Designing a minibinder for an Aliarcobacter WGR domain

The target is a WGR domain-containing protein from Aliarcobacter, possibly just one domain of it. Its binding site is a surface of beta strands and adjoining loops, where hydrophobic side chains lie beside several glutamates.

Target sequence: MSILLTRIVNDKERYYKLNIEFNLFEEYLVENIYGSVKNKTPTGVIQKIFITKKEAINYVKKTIEKKIKKGYKILYKRLEKI

Starting design, a helical minibinder of 83 residues: MSPLEEIERELREALNRYMRAQARGEYSNEEYLSLFQNALRAIFREFRRRYGGDPSLAAEAKNLVIRYEARFRRFLRENPSRQ

Co-folded model of the target and the binder:
């Protein structure tokens, strides 16, 4: 699962990417990757581990809600694995 | 070298090896991920065999393995399979 959000702040486009991956330990890793679309490297990466898929999805839903309130827009959602 | 430095060296070497292998394109990205996960399992299993009596050390090693798997997954997303 991958979700990309963007917004414009002071004429600069920002991104916020969310990924959920089922790892080799059978746990759900949520990655929050964010930064400026003009920069090569992200400003930050936040990782959270969840035992259940439900917990991981709830975290992602709450994170998206907070970002939308800040003016982010969803560009795309992808549910496929690599 | 400490146990954690030792396993991180092994993880880094495996990551580099599998990133180079992926560039050759002989398998799909799903297949490359499976092969890398098997290498990570082998590295972690051997670490647990040698140092598994120390729970704190095992937990830190697990965190390293998780980070290296995540790094390879990001590499694969940035380098889509040609098959």

All structures and binding effects described here come from calculation rather than experiment.

At the start, binder L40, R41 and F44 in helix 2 and K62, V65, I66 and E69 in helix 3 gather around the target's loop residues L24 and F25. Binder K62, R73 and R77 form salt bridges with target glutamates. Each variant is made from, and compared with, the best design so far, called the template.

What does R41E+K62M+R73M do to the starting design? It gives a far poorer predicted binder. In the template, R41 rests against target L24, while K62 and R73 pair with target E27 and E21. Removing these positive charges plausibly suits an acidic site badly, but the variant has no reliably modelled position, and no single mutation can be blamed.

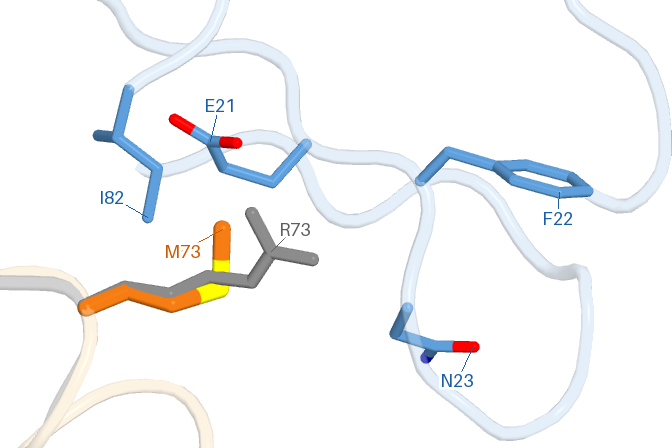
R73M near target E21, F22, N23 and I82, overlaid on the template's pose, with the old side chain gray, the new one orange and target residues blue. The close-ups each come from a single predicted structure, whose polar contacts are dashed; the text goes by what most predictions agree on, which may be fewer bonds.

Does E46D matter? It is computed to be about neutral, and the template stays. This helix 2 side chain shortens but keeps its charge, and neither version makes lasting contact with the target.

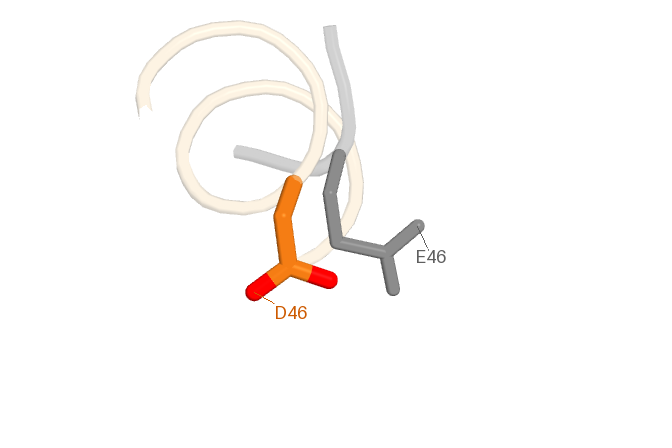
E46D, with no target residue close enough to draw.

How does L33M+R74L+R77S fare? The combination is computed to be unfavorable. Beforehand, binder L33 meets target I82, R74 grazes target I33, and R77 forms salt bridges with target E21 and E31. Serine cannot replace that charge pairing, which is one possible cause, although the new contacts are uncertain.

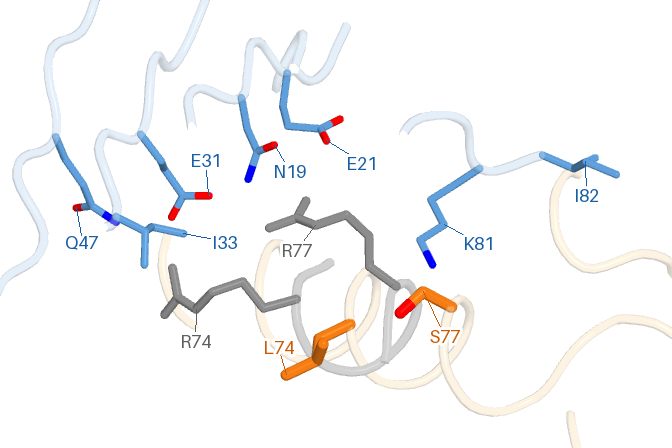
R77S and R74L, with target residues including E21, E31, I33 and I82.

What follows from R67N? Predicted binding is about the same, so the mutation is not kept. Arginine and asparagine at this helix 3 position both only brush target Q47, suggesting that the charge contributes little.

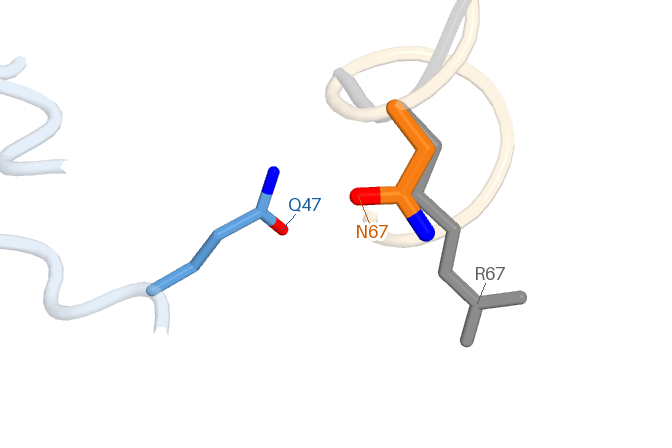
R67N beside target Q47.

What is the effect of E30N+R41M+A70Y? This variant is a much poorer predicted binder. In the template, E30 lightly touches target I82, R41 lies against target L24, and A70 just reaches target L29, E31 and Q47. A tyrosine ring may not fit where alanine faces the strands, but the variant cannot be placed reliably and the other mutations may contribute.

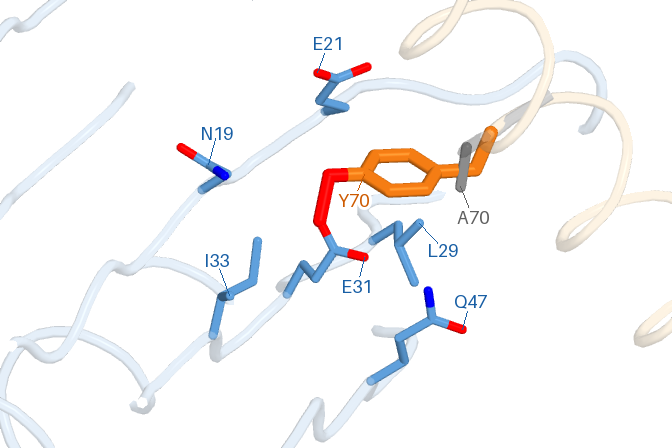
A70Y, with target residues including E21, L29, E31 and Q47.

How does E30I+K62R+A70H compare with the template? It is a poorer predicted binder, with no dependable bound arrangement. Binder A70 again becomes a ring, while arginine keeps the charge of K62 but presents a different shape to target F25 and E27. Crowding at position 70 would fit both this variant and the previous one, though both also change binder E30.

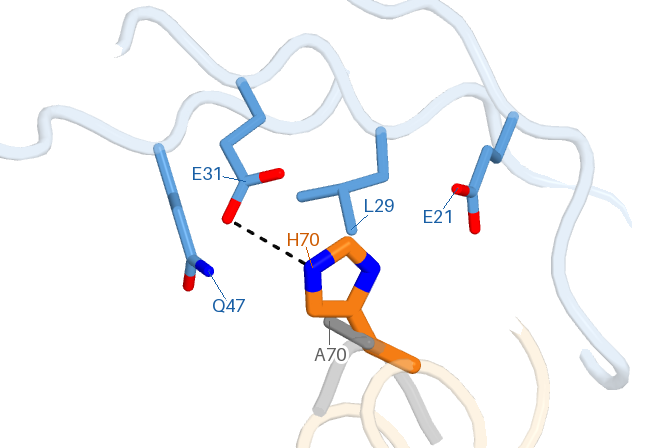
A70H among target E21, L29, E31 and Q47.

What happens with K62F alone? It is computed to be strongly unfavorable. The binder's lysine lays its hydrocarbon stem against target F25 and pairs its charged tip with target E27. Phenylalanine offers only the hydrophobic half of that chemistry, so the lost charge or the added bulk may explain why no clear complex emerges.

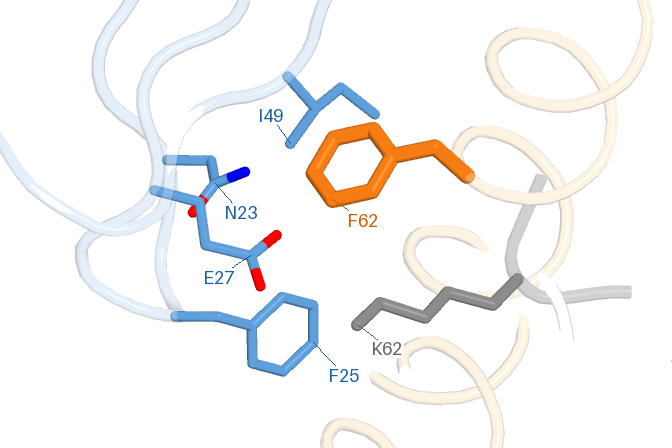
K62F with target N23, F25, E27 and I49.

Does E69M help or hurt? The result is a poorer predicted binder. From helix 3, E69 sits against target N23 and L24 and forms a hydrogen bond with the backbone of L24. Methionine is similar in length but a weak hydrogen-bond partner, which probably matters here, although its own placement is unresolved.

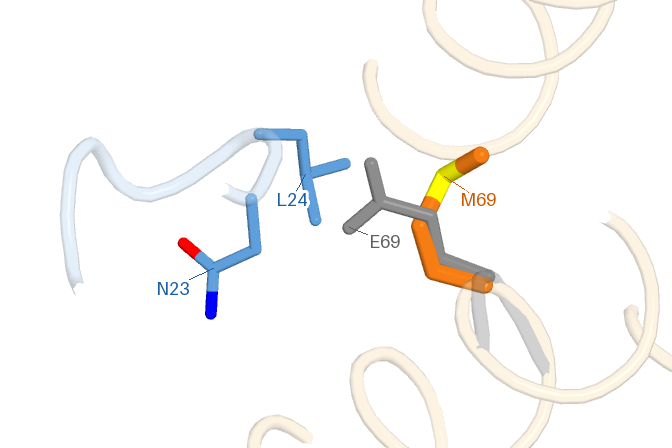
E69M near target N23 and L24, overlaid on the template's pose.

What comes of R41Q+E69I+R73E? Together they are computed to be highly unfavorable, and the starting design remains the template. Binder R41 and E69 originally contact target L24, and R73 pairs with target E21. The new geometry is uncertain, but isoleucine cannot supply the side-chain hydrogen bond of E69, and glutamate at position 73 may repel target E21.

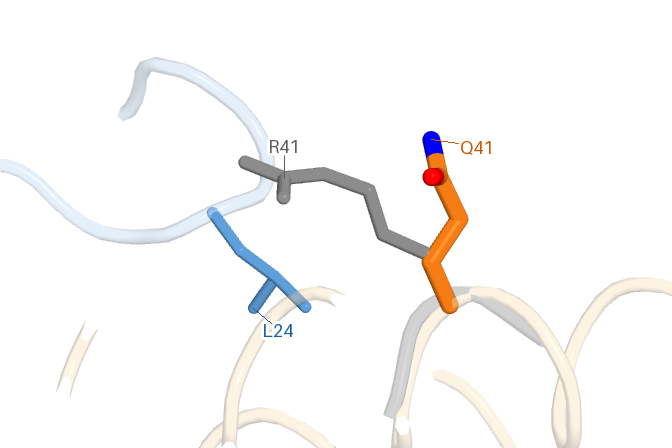
R41Q beside target L24, overlaid on the template's pose.

How does N63W perform? It is a far better predicted binder and becomes the template. The helix 3 asparagine has no persistent target contact, whereas tryptophan reaches target Q47 and I49. Its broad ring probably covers strand surface that the smaller side chain leaves exposed. Elsewhere, binder Q37 gains contact with target L24, and binder I66 with target L29.

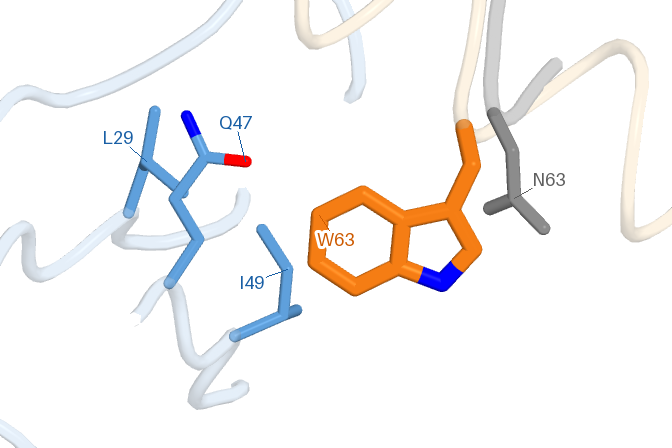
N63W with target L29, Q47 and I49.

With W63 in place, what does R73N do? It is computed to be roughly neutral and is not adopted. In this template, R73 touches target E21 without the earlier salt bridge and forms a hydrogen bond with the backbone of target F22. Asparagine keeps only the E21 contact, so arginine and its hydrogen bond seem dispensable here.

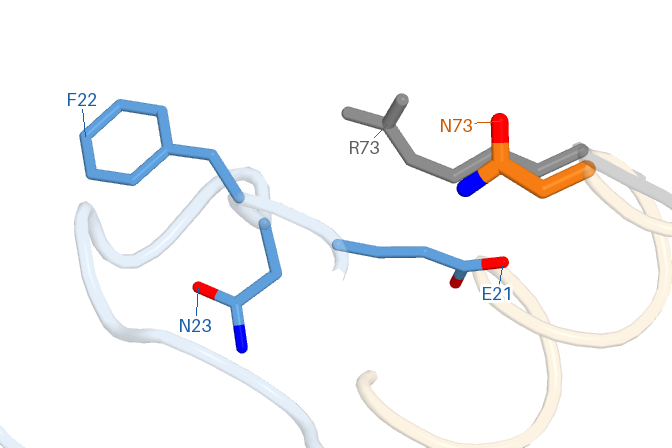
R73N near target E21, F22 and N23.

What is the outcome of L40I+K62Y+E69K? The variant is a far poorer predicted binder, and its position on the target is unclear. It reshapes binder L40 beside target L24, removes the lysine paired with target E27, and reverses the charge of the glutamate bonded to the L24 backbone. The earlier single mutations make binder positions 62 and 69 reasonable suspects.

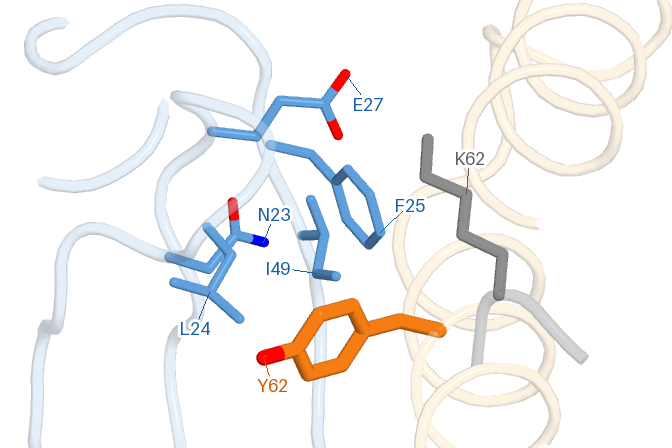
K62Y with target N23, L24, F25, E27 and I49.

How does Q37G+L40I+R73K turn out? This set is computed to be unfavorable. Glycine loses the contact of binder Q37 with target L24 and may loosen helix 2, while I40 still meets L24. Binder K73 keeps the hydrogen bond to target F22 but no longer rests against target E21. These effects cannot be separated.

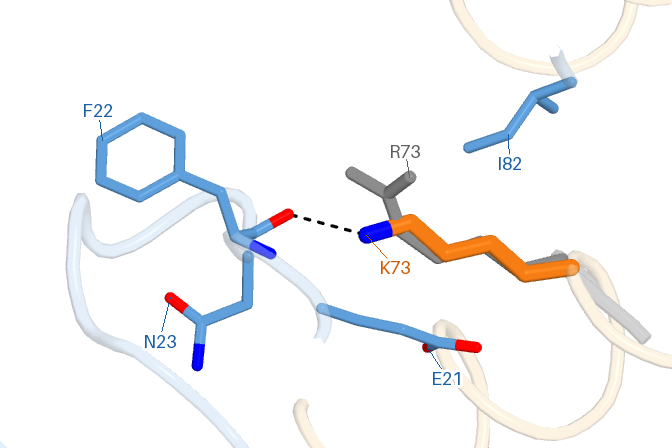
R73K near target E21, F22, N23 and I82.

What about R73Y? It is computed to be favorable and joins W63 in the template. Tyrosine preserves the contact with target E21 and the hydrogen bond to the target's F22 backbone, and also reaches target I82. Binder N29 and E30 settle against I82 as well. Since uncharged asparagine is neutral here, the gain likely reflects added packing more than removal of charge.

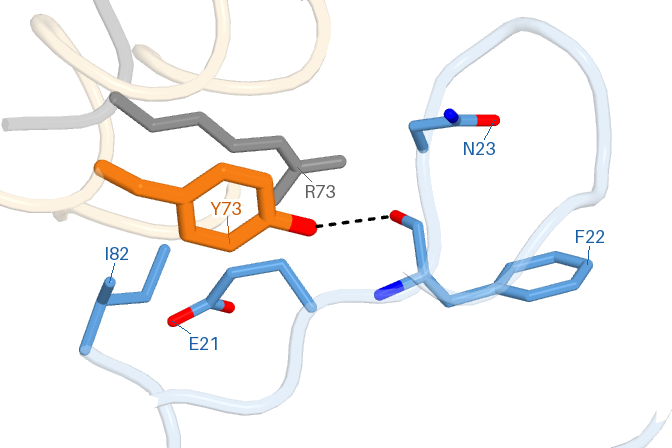
R73Y near target E21, F22, N23 and I82.

Does Y27K+L35Q+F36L make a difference? It yields a better predicted binder, and all three mutations are carried forward. Binder position 27 is in a loop, and positions 35 and 36 are in helix 2. None holds a contact with the target before or after, so the contacts do not explain the gain.

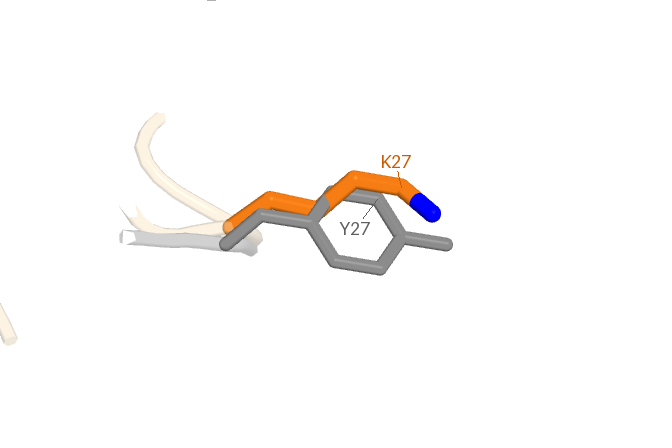
Y27K, with no target residue close enough to draw.

What does I66L change? It makes the design a much poorer predicted binder. The helix 3 isoleucine fits against target F25, L29 and I49, whereas leucine keeps F25, picks up target N23 and loses the other two. The side chains are isomers, so the position of the branch probably decides how well this hydrophobic patch is filled.

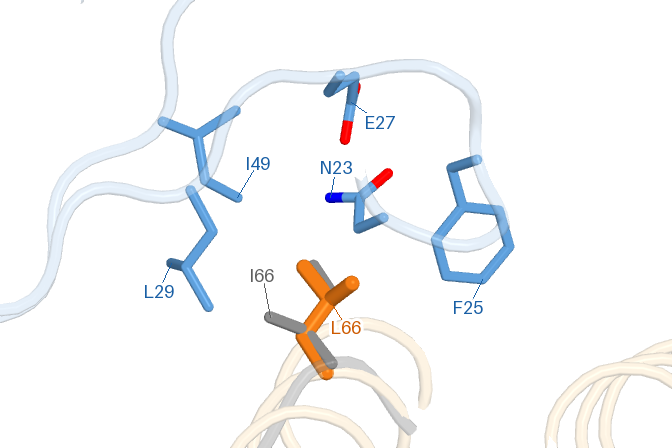
I66L among target N23, F25, E27, L29 and I49.

How does the design respond to R20A? It is about as good a predicted binder as the template, which is retained. Neither arginine nor alanine at this helix 1 position engages the target consistently.

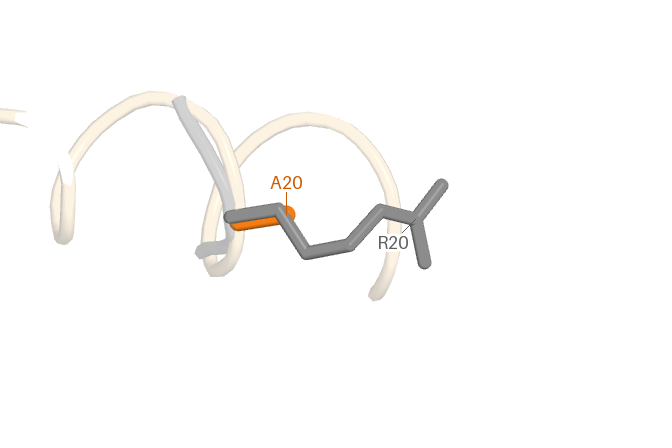
R20A, with no target residue close enough to draw.

What results from S56G+R67N+R74S? These helix 3 mutations are computed to be very unfavorable and are dropped. Binder S56 has no stable target contact and R67 only skims target Q47, but R74 now forms a salt bridge with target E31. R67N alone is neutral in the starting design, so losing that bridge or weakening the helix with glycine seems the likelier cause, though no trustworthy complex is available to check.

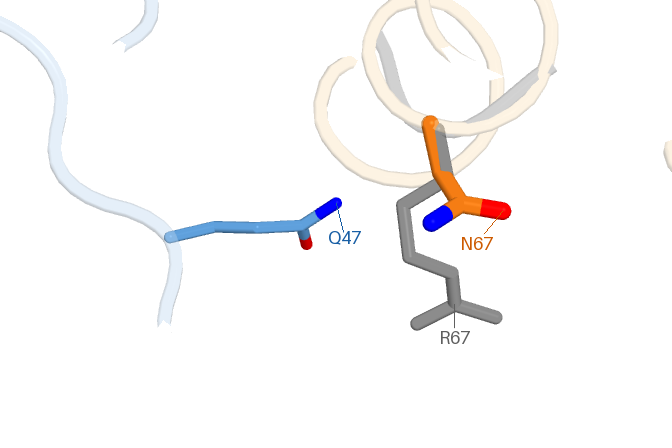
R67N beside target Q47, overlaid on the template's pose.

The best design overall carries Y27K+L35Q+F36L+N63W+R73Y. It is a far better predicted binder than the starting design, and its interface is modelled with confidence.

Final sequence: MSPLEEIERELREALNRYMRAQARGEKSNEEYLSQLQNALRAIFREFRRRYGGDPSLAAEAKWLVIRYEARFYRFLRENPSRQ

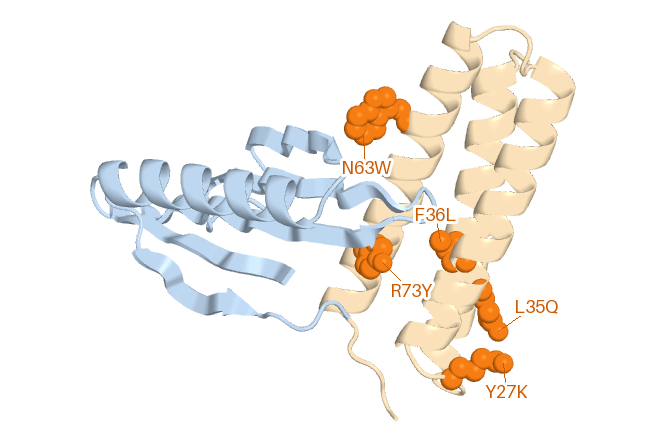
The final complex, with the target pale blue, the binder pale orange and side chains that differ from the start as orange spheres.

The predictions favor a binder that surrounds target L24 and F25 with hydrophobic side chains, here L40, F44, V65 and I66, flanked by Q37 and R41. Shape appears crucial at binder position 66, where isoleucine also reaches target L29 and I49. Aromatic residues are favored where they extend the packing: tryptophan at 63 over target Q47 and I49, and tyrosine at 73 against target E21 and I82. Binder N29, E30, L33 and L76 also gather around I82.

Among polar contacts, the predictions favor lysine at binder position 62 for target E27 and glutamate at 69 for the target's L24 backbone. Binder R74 pairs with target E31, while R77 pairs with target E21 and bonds to the backbone of target M1 and K81, although support for these arginines comes only from combined mutations. The computed results argue against an aromatic ring at binder position 62, leucine at 66 and loss of the hydrogen bond at 69. More tentatively, they disfavor bulky residues at 70, glycine within the contacting helices and added negative charge facing the target's glutamates.